# A nanobody against thioredoxin domain-containing protein 17

The target is thioredoxin domain-containing protein 17 from Endopterygota: MVSNVEIKGFQEFAKYTQNIDPNGPPVFFYFSGEKSADGNSWCPDCVEAEPIVKAYLTELKKSVIFAYVDVGNREYWKDKACPFRTDSRTRLMVIPTIVKWKGVQRLEGEQCTKRELLQMLFEEED

The starting binder is a 112-residue nanobody: EVQLVESGGGLVQAGGSLRLSCVASGITLRNSILAWYRQPPGNERDWVATILRKSSVSADSVKGRFTVSRDNAKNTLYLQMNSLEPEDTATYYCWDNQKLIWGQGTLVTVSS

Computed backbone of the complex, before any changes:
Amino acid sequence: MVSNVEIKGFQEFAKYTQNIDPNGPPVFFYFSGEKSADGNSWCPDCVEAEPIVKAYLTELKKSVIFAYVDVGNREYWKDKACPFRTDSRTRLMVIPTIVKWKGVQRLEGEQCTKRELLQMLFEEED
Amino acid sequence: EVQLVESGGGLVQAGGSLRLSCVASGITLRNSILAWYRQPPGNERDWVATILRKSSVSADSVKGRFTVSRDNAKNTLYLQMNSLEPEDTATYYCWDNQKLIWGQGTLVTVSS
């Protein structure tokens, strides 16, 4: 069963990570660009990957928390000082990116559209 | 001390082929999830392909032209590159997703 969480911006992300239950379900963060009123992100790669990831999650047989993280607008993200790029917990170089919290694995960009890699990230134990 | 050492890069004409090798030490490749990345001059690293325990997955830009494989007896990961184009010019890196280590890279230059 997948529990969905929505997080907007870095301060909300940072606060959320401080409260993650280490004995709870594994937490996966999906980092994506801000969506407009039409529901579409300014990030074309994020728009392509999101439905694929969500369709995969409907098939998942284990309990996880899927946290959708809105990283902000394009100008904010492209700034090299963007906290999502500089913070040691994220160090993002590209969006979309999926990070397993406290894991070593992540998927970046086009990798997020590949079913075999999604299966590796969400289903394989460390 | 885990190390990944790439080799096999060089200068090749467009339409040619190269085979890159990544020799691992300090780990057993049989149980590892490994990937090839490339960094074109002046650009960011791009994912090329990942080999899983029983399958492999490639970026769309190289699908059908590049094949990743492993030889567990030699503890070596391979990238067979065919139909090379100038856009394939890059330093190619081997990456172990579980140990979070990179190799030193091997330069491939494709001339037109």
């Amino acid at each position: 069963m997948v529990s969905n969480v929505e997080i907007k911006g870095f301060q909300e992300f940072a606060k959320y990570t401080q409260n993650i239950d280490p004995n709870g379900p594994p937490v996966f963060f999906y980092f994506s660009g801000e969506k407009s009123a039409d529901g579409n992100s300014w990030c074309p790669d994020c728009v392509e990957a999101e439905p694929i990831v969500k369709a995969y999650l409907t098939e998942l047989k284990k309990s996880v928390i899927f946290a959708y993280v809105d990283v902000g607008n394009r100008e904010y993200w492209k700034d090299k000082a963007c906290p999502f790029r500089t913070d040691s917990r994220t160090r993002l170089m590209v969006i979309p990116t999926i990070v397993k919290w406290k894991g070593v694995q992540r998927l970046e960009g086009e990798q997020c559209t590949k079913r075999e890699l999604l299966q590796m990230l969400f289903e394989e134990e460390d | 001390e885990v190390q990944l050492v790439e080799s096999g890069g060089g200068l090749v004409q467009a339409g040619g082929s190269l085979r890159l090798s990544c020799v691992a030490s300090g780990i057993t490749l049989r149980n590892s999830i490994l990937a090839w990345y490339r960094q074109p001059p002046g650009n960011e690293r791009d994912w090329v392909a990942t080999i899983l325990r029983k399958s492999s997955v490639s970026a769309d830009s190289v699908k059908g032209r590049f094949t990743v494989s492993r030889d567990n007896a030699k503890n070596t990961l391979y990238l067979q590159m065919n139909s090379l184009e100038p856009e394939d010019t890059a330093t190619y890196y081997c990456w172990d997703n579980q140990k979070l280590i990179w190799g030193q890279g091997t330069l491939v230059t494709v001339s037109s």

The site lies mainly near the target's C terminus, where a strand (Arg106 to Glu108) leads into helices carrying Glu110, Gln111, Glu116, Leu117, Met120 and Leu121, followed by an acidic tail. Numbering is sequential along each chain and follows no antibody scheme. All structures and binding outcomes are computed, and none has been checked by experiment. Each candidate is made from and compared with the reference, the best design up to that point.

## CDR2 and the helical face

With Val57 to Ile in CDR2, the binder is predicted to bind far less avidly. Valine packs against target Lys114, whereas the isoleucine candidate yields no reliable pose. There may be little room here for an extra carbon, and valine stays.

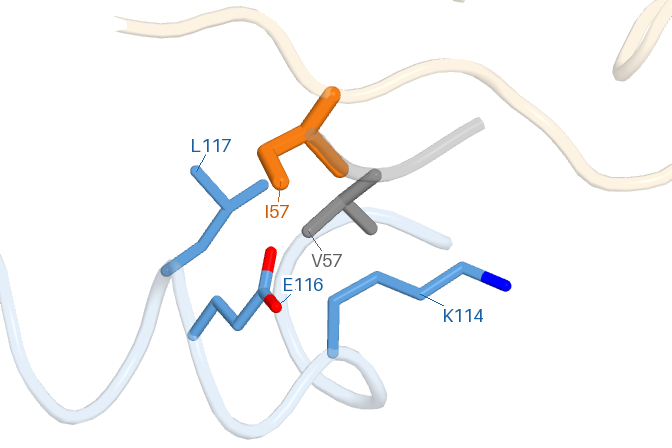
Val57 to Ile near target Lys114, Glu116 and Leu117, with the old side chain gray, the new one orange and target residues blue. Here and below, any dashes link polar atoms that lie close in one sampled model; the discussion ignores those that don't recur across predictions.

Under Ser55 to His, predicted affinity goes down, and the replacement is dropped. Either side chain only grazes target Glu116. Elsewhere, binder Tyr37 and Leu52 gain contacts while Leu100 leaves target Val104, a mixed change that does not clearly explain the decline.

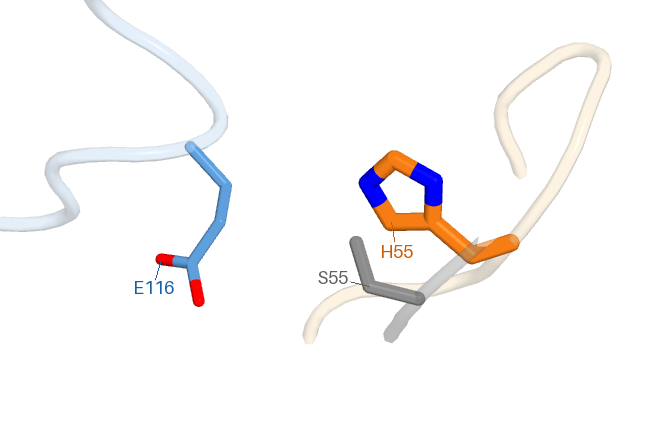
Ser55 to His beside target Glu116.

## CDR3 and the strand

Following Asn97 to Tyr in CDR3, the binder is expected to bind less tightly. Asparagine brushes target Val104, Gln105, Arg106 and Met120, while tyrosine packs on Gln105 and Met120. Despite the added contact, a rigid ring may suit this largely polar spot poorly. The reference is unchanged.

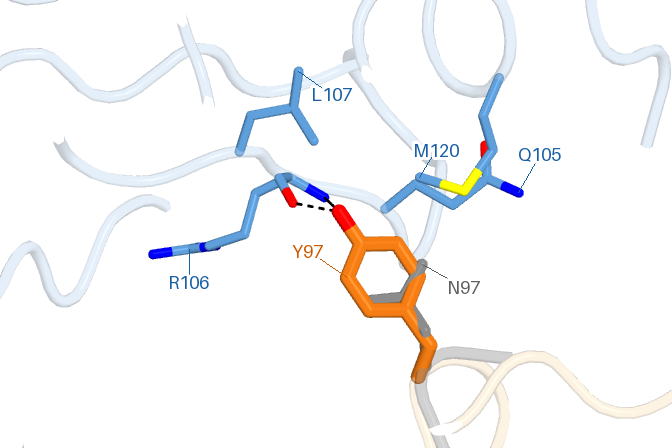
Asn97 to Tyr among target Gln105, Arg106, Leu107 and Met120.

Relative to the reference, Leu100 to Phe is predicted to bind better, and it is carried forward. Leucine packs on target Val104. Phenylalanine instead lightly touches target Arg106, and binder Gln98 takes over Val104. Aromatic rings pair well with arginine, although this contact is too light to explain the gain securely.

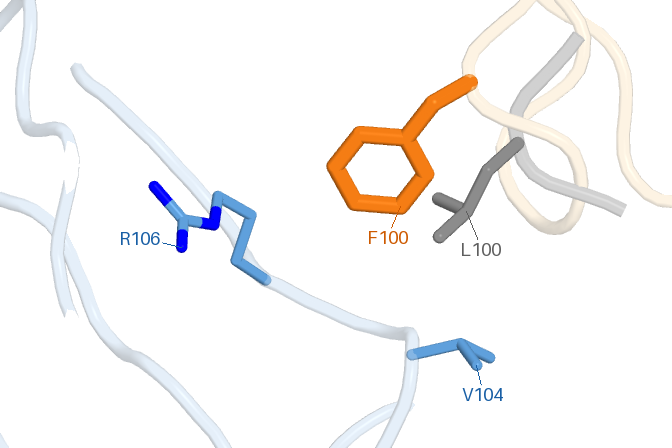
Leu100 to Phe near target Val104 and Arg106.

With Ser55 to Gly and Asn97 to Gln, the model suggests more avid binding, and both are retained. Position 55 has no lasting target contact before or after, while the longer Gln97 adds a faint touch on target Met120. Loop flexibility or extra reach could help, but their contributions cannot be separated.

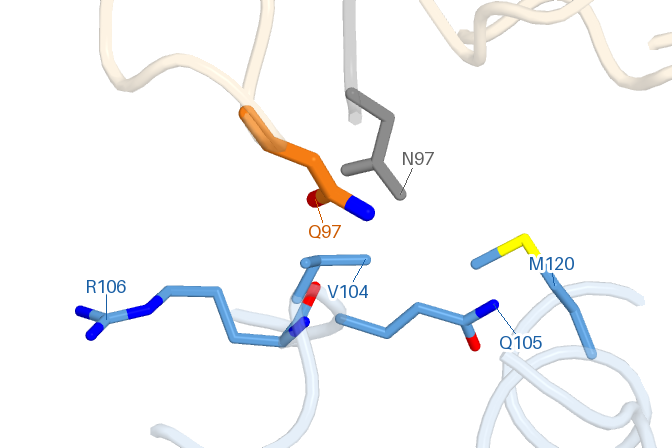
Asn97 to Gln near target Val104, Gln105, Arg106 and Met120.

## Both loops and the framework

Under Leu52 to Phe and Ala59 to Ile, computed affinity falls sharply, so the reference stands. Glancing contacts become firm packing, with Phe52 on target Glu116, Leu117 and Met120, and Ile59 on target Glu110. However, binder Asp60 loses its backbone hydrogen bond to Glu110, and binder Tyr37 its bond to target Gln111, which binder Thr50 now engages. The added bulk may shift the framework off its polar anchors.

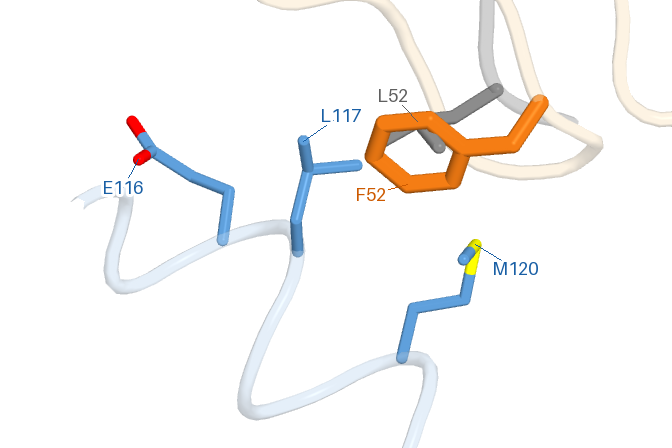
Leu52 to Phe against target Glu116, Leu117 and Met120.

Following Leu52 to Ala and Phe100 to Asn, binding is predicted to be much weaker, and neither is kept. In the current reference, Phe100 packs on target Arg91 and Arg106, but asparagine holds neither. Ala52 barely reaches target Met120, and binder Gln98 loses target Val104. Reduced packing in both loops is a plausible cause.

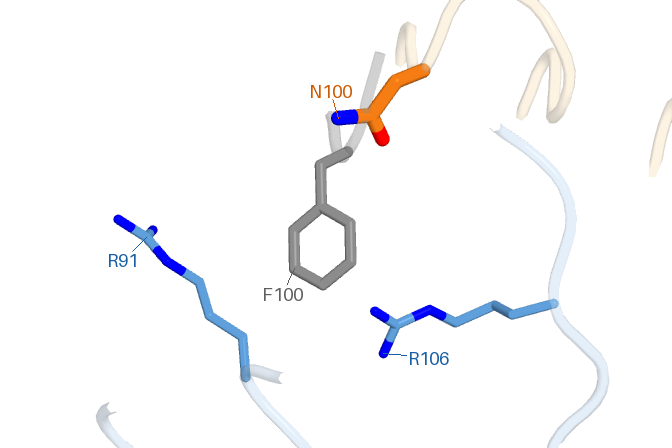
Phe100 to Asn near target Arg91 and Arg106.

Relative to the reference, a candidate with Thr50 to Phe, Ala59 to Ser, Gln97 to Met and Gln98 to Ile is expected to bind far worse and is set aside. Thr50 packs on target Leu117 and Gln98 on target Val104 beforehand. No dependable pose emerges afterward, so the loss cannot be traced to one replacement.

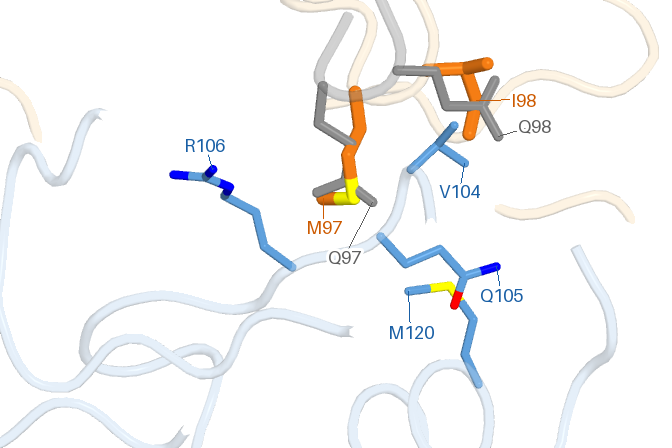
Gln97 to Met and Gln98 to Ile, laid onto the earlier design's pose, near target Val104, Gln105, Arg106 and Met120.

With Ser58 to Tyr and Gln98 to Ser, the binder is modelled to bind about as before. Position 58 still skims target Lys114, and Ser98 packs on target Val104 as glutamine does, suggesting that this contact needs no long side chain. The reference remains.

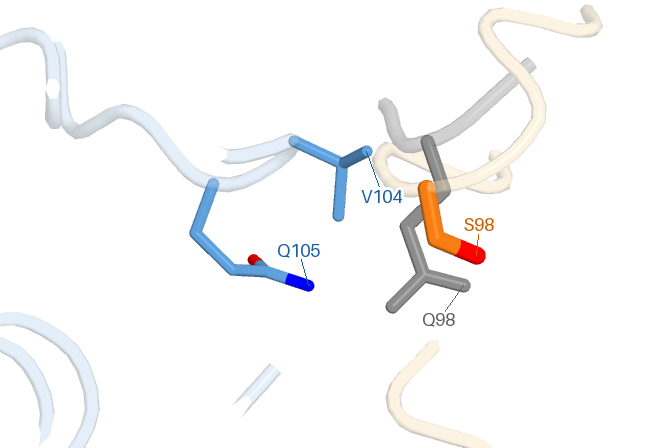
Gln98 to Ser beside target Val104 and Gln105.

Under Val57 to Ala, predicted affinity holds roughly steady, and the reference is again unchanged. Alanine keeps target Leu117 but gives up Lys114, while binder Leu52 settles against target Glu116, Leu117 and Met120, perhaps compensating. Position 57 appears to tolerate shrinking better than growing.

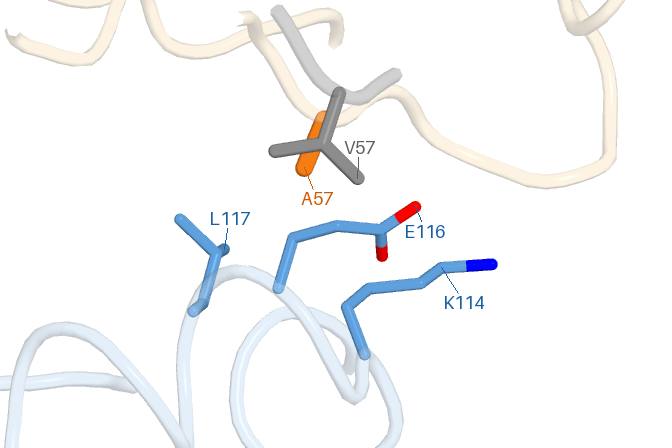
Val57 to Ala near target Lys114, Glu116 and Leu117.

Following Ile33 to Val in CDR1, Thr50 to Ile, Val57 to Thr and Phe100 to Asn, the binder is expected to bind far less tightly. The original residues pack on target Met120, Leu117, Lys114, Arg91 and Arg106. Altering all four leaves no credible pose to interpret, and none is adopted.

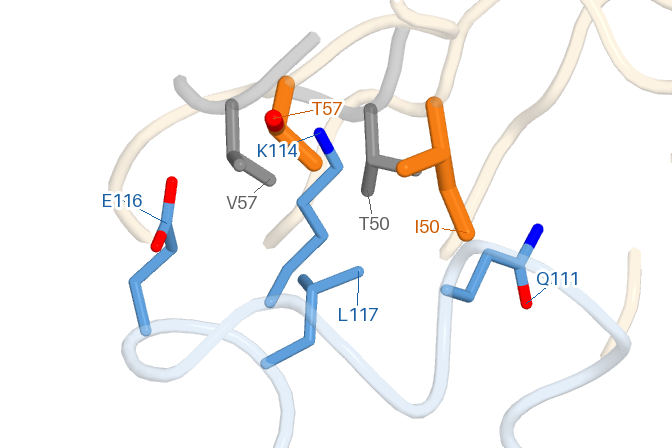
Val57 to Thr and Thr50 to Ile near target Gln111, Lys114, Glu116 and Leu117.

Relative to the reference, the combination of Ser56 to Ala, Val57 to Ala, Gln98 to Ser and Phe100 to Leu is predicted to bind far worse and is discarded. All four positions keep their contact patterns, with Leu100 still on target Arg91 and Arg106, so contacts offer no explanation. Earlier candidates make the loss of the aromatic ring a suspect, but Ala56 is untested alone.

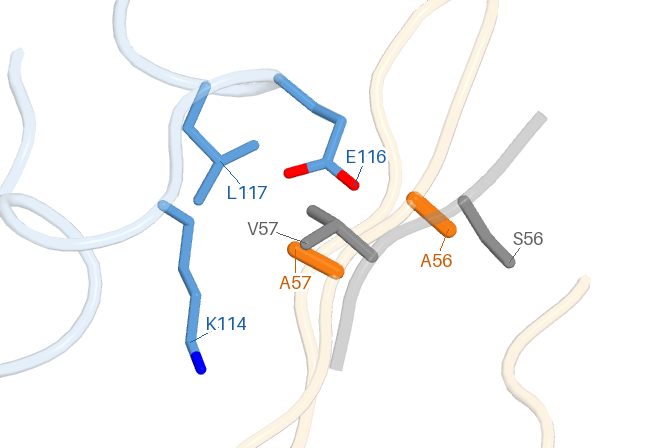
Val57 to Ala and Ser56 to Ala near target Lys114, Glu116 and Leu117.

With Leu52 to Met, Ala59 to Gly, Gln97 to Lys and Phe100 to Tyr, computed binding is much less avid. Met52 packs on target Glu116 and Met120, and Lys97 and Tyr100 hydrogen-bond to the target backbone at Arg106 and Val104, respectively. Yet position 100 no longer packs on the two arginines, binder Gln98 leaves Val104, and binder Tyr37 loses its bond to target Glu108. The new bonds apparently do not repay these losses, and the reference stays.

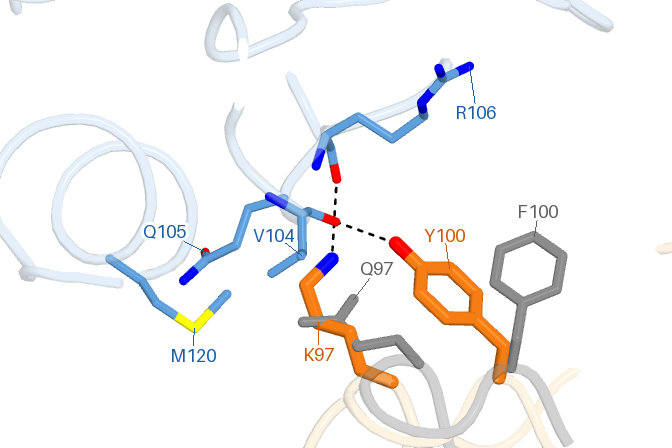
Gln97 to Lys and Phe100 to Tyr, with the old binder laid onto the new pose, near target Val104, Gln105, Arg106 and Met120.

## CDR2, the last helix and the acidic tail

Under Leu52 to Phe, Ser56 to Arg, Val57 to Ala and Gln98 to Thr, predicted affinity goes up, and this candidate becomes the reference. Where leucine only skims the helix, Phe52 packs on target Gln105, Met120 and Leu121. Position 56, previously out of contact, hydrogen-bonds through its backbone to target Glu116, and binder Arg53 gains a salt bridge to target Asp126. Ala57 and Thr98 preserve their predecessors' packing, although binder Ile33, Tyr37 and Trp47 each give up a contact. No replacement earns sole credit, but the ring sits differently than it does alongside Ile59, suggesting that its value depends on its neighbors.

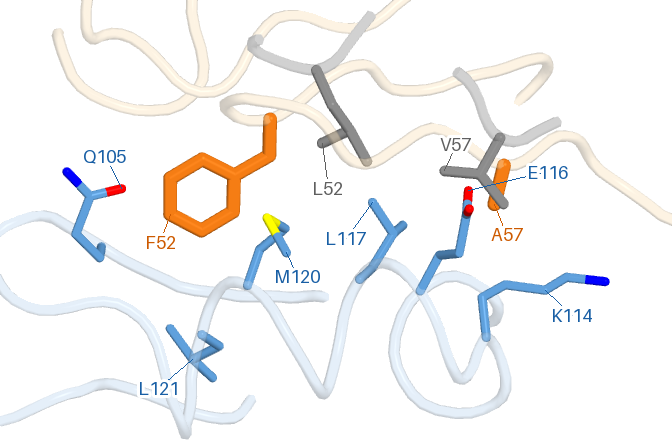
Leu52 to Phe and Val57 to Ala among target Gln105, Lys114, Glu116, Leu117, Met120 and Leu121.

Following Ala35 to Trp, Arg53 to Lys, Arg56 to Tyr and Phe100 to Lys, binding is expected to be far weaker, and all four are dropped. In the reference, Ala35 lies near target Gln111, and Arg53 bonds to the target backbone at Met120, Glu124 and Glu125. The candidate has no trustworthy pose. Crowding by tryptophan, lysine's smaller hydrogen-bonding capacity at 53, and a positive charge at 100 facing target arginines could each contribute.

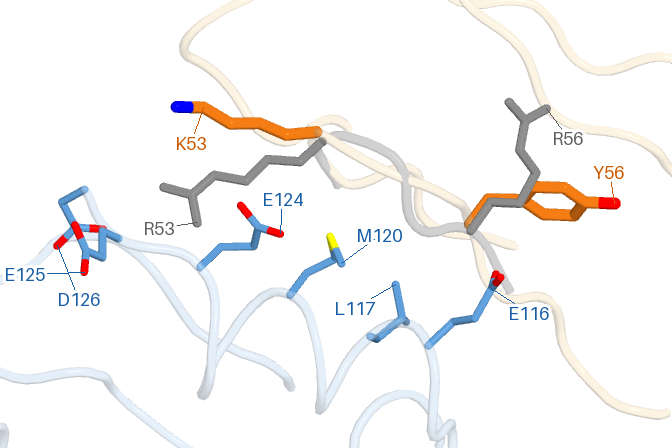
Arg53 to Lys and Arg56 to Tyr, laid onto the earlier design's pose, near target Glu116, Leu117, Met120, Glu124, Glu125 and Asp126.

Relative to the reference, Gly55 to Lys is predicted to bind worse and is not kept. Glycine scarcely touches the helix, whereas lysine forms a salt bridge with target Glu116 and a hydrogen bond with Gln119. However, binder Arg56 loses its bond to Glu116, and the salt bridge of binder Arg53 moves from target Asp126 to Glu124. The new ion pair seems to come at the expense of the loop's existing arrangement.

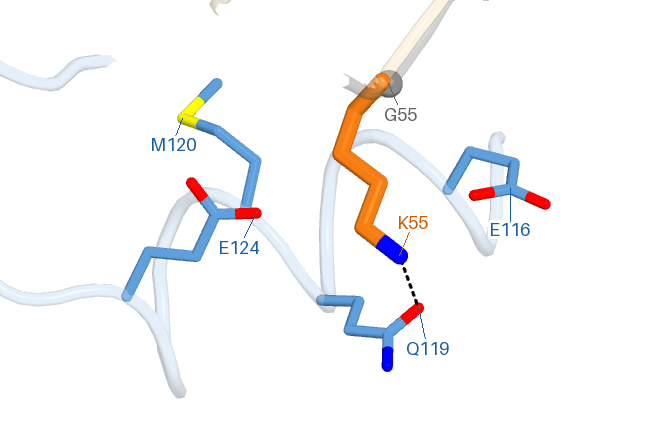
Gly55 to Lys near target Glu116, Gln119, Met120 and Glu124.

With Thr50 to Asn and Ala57 to Ser, the model indicates far less avid binding, leaving the reference in place. Asn50 keeps threonine's contacts with target Gln111 and Leu117, while Ser57 trades packing on target Lys114 for a hydrogen bond to Glu116. Binder Arg56 loses that same glutamate, Arg53 loses target Asp126, and Phe52 loses target Gln105. Despite some gains elsewhere, two more polar groups beside Leu117 may unsettle CDR2.

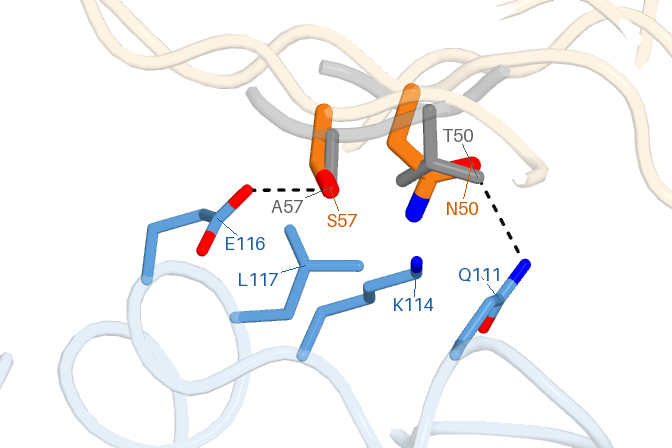
Ala57 to Ser and Thr50 to Asn near target Gln111, Lys114, Glu116 and Leu117.

## The interface as a whole

The best design carries Phe52, Gly55, Arg56, Ala57, Gln97, Thr98 and Phe100. Its interface is confidently modelled, and it is predicted to bind far better than the starting nanobody.

Its sequence is: EVQLVESGGGLVQAGGSLRLSCVASGITLRNSILAWYRQPPGNERDWVATIFRKGRASADSVKGRFTVSRDNAKNTLYLQMNSLEPEDTATYYCWDQTKFIWGQGTLVTVSS

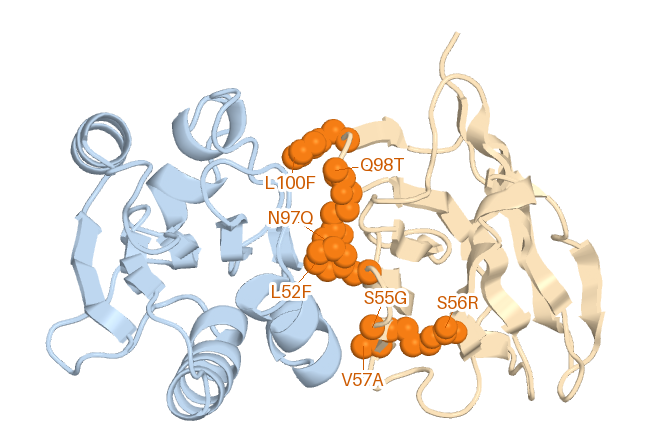
The final complex, with the target pale blue, the binder pale orange and side chains that differ from the start as orange spheres.

The predictions favor a binder that covers the target's hydrophobic helical face and secures its polar margins. On that face, binder Phe52 covers target Met120 and Leu121, while compact residues, Thr50 and Ala57, lie against Leu117. Binder Arg53 grips the acidic tail, and the backbone of Arg56 holds target Glu116. Along the strand, the preferred arrangement has a phenylalanine at binder position 100 against target Arg91 and Arg106, and a flexible amide at 97 bonding to the Arg106 backbone and Gln111. Position 98 appears more permissive, reaching target Val104 as Gln, Ser or Thr. Binder Tyr37, Trp47, Asp60, Trp95 and Trp102 complete the interface but are never varied.

The predictions disfavor isoleucine at 57, tyrosine at 97, and histidine or lysine at 55. Every candidate that replaces Thr50, Ala59 or Phe100 also fares far worse, though always with other changes present. Above all, an added contact is not enough for a predicted gain, especially when it displaces existing ones.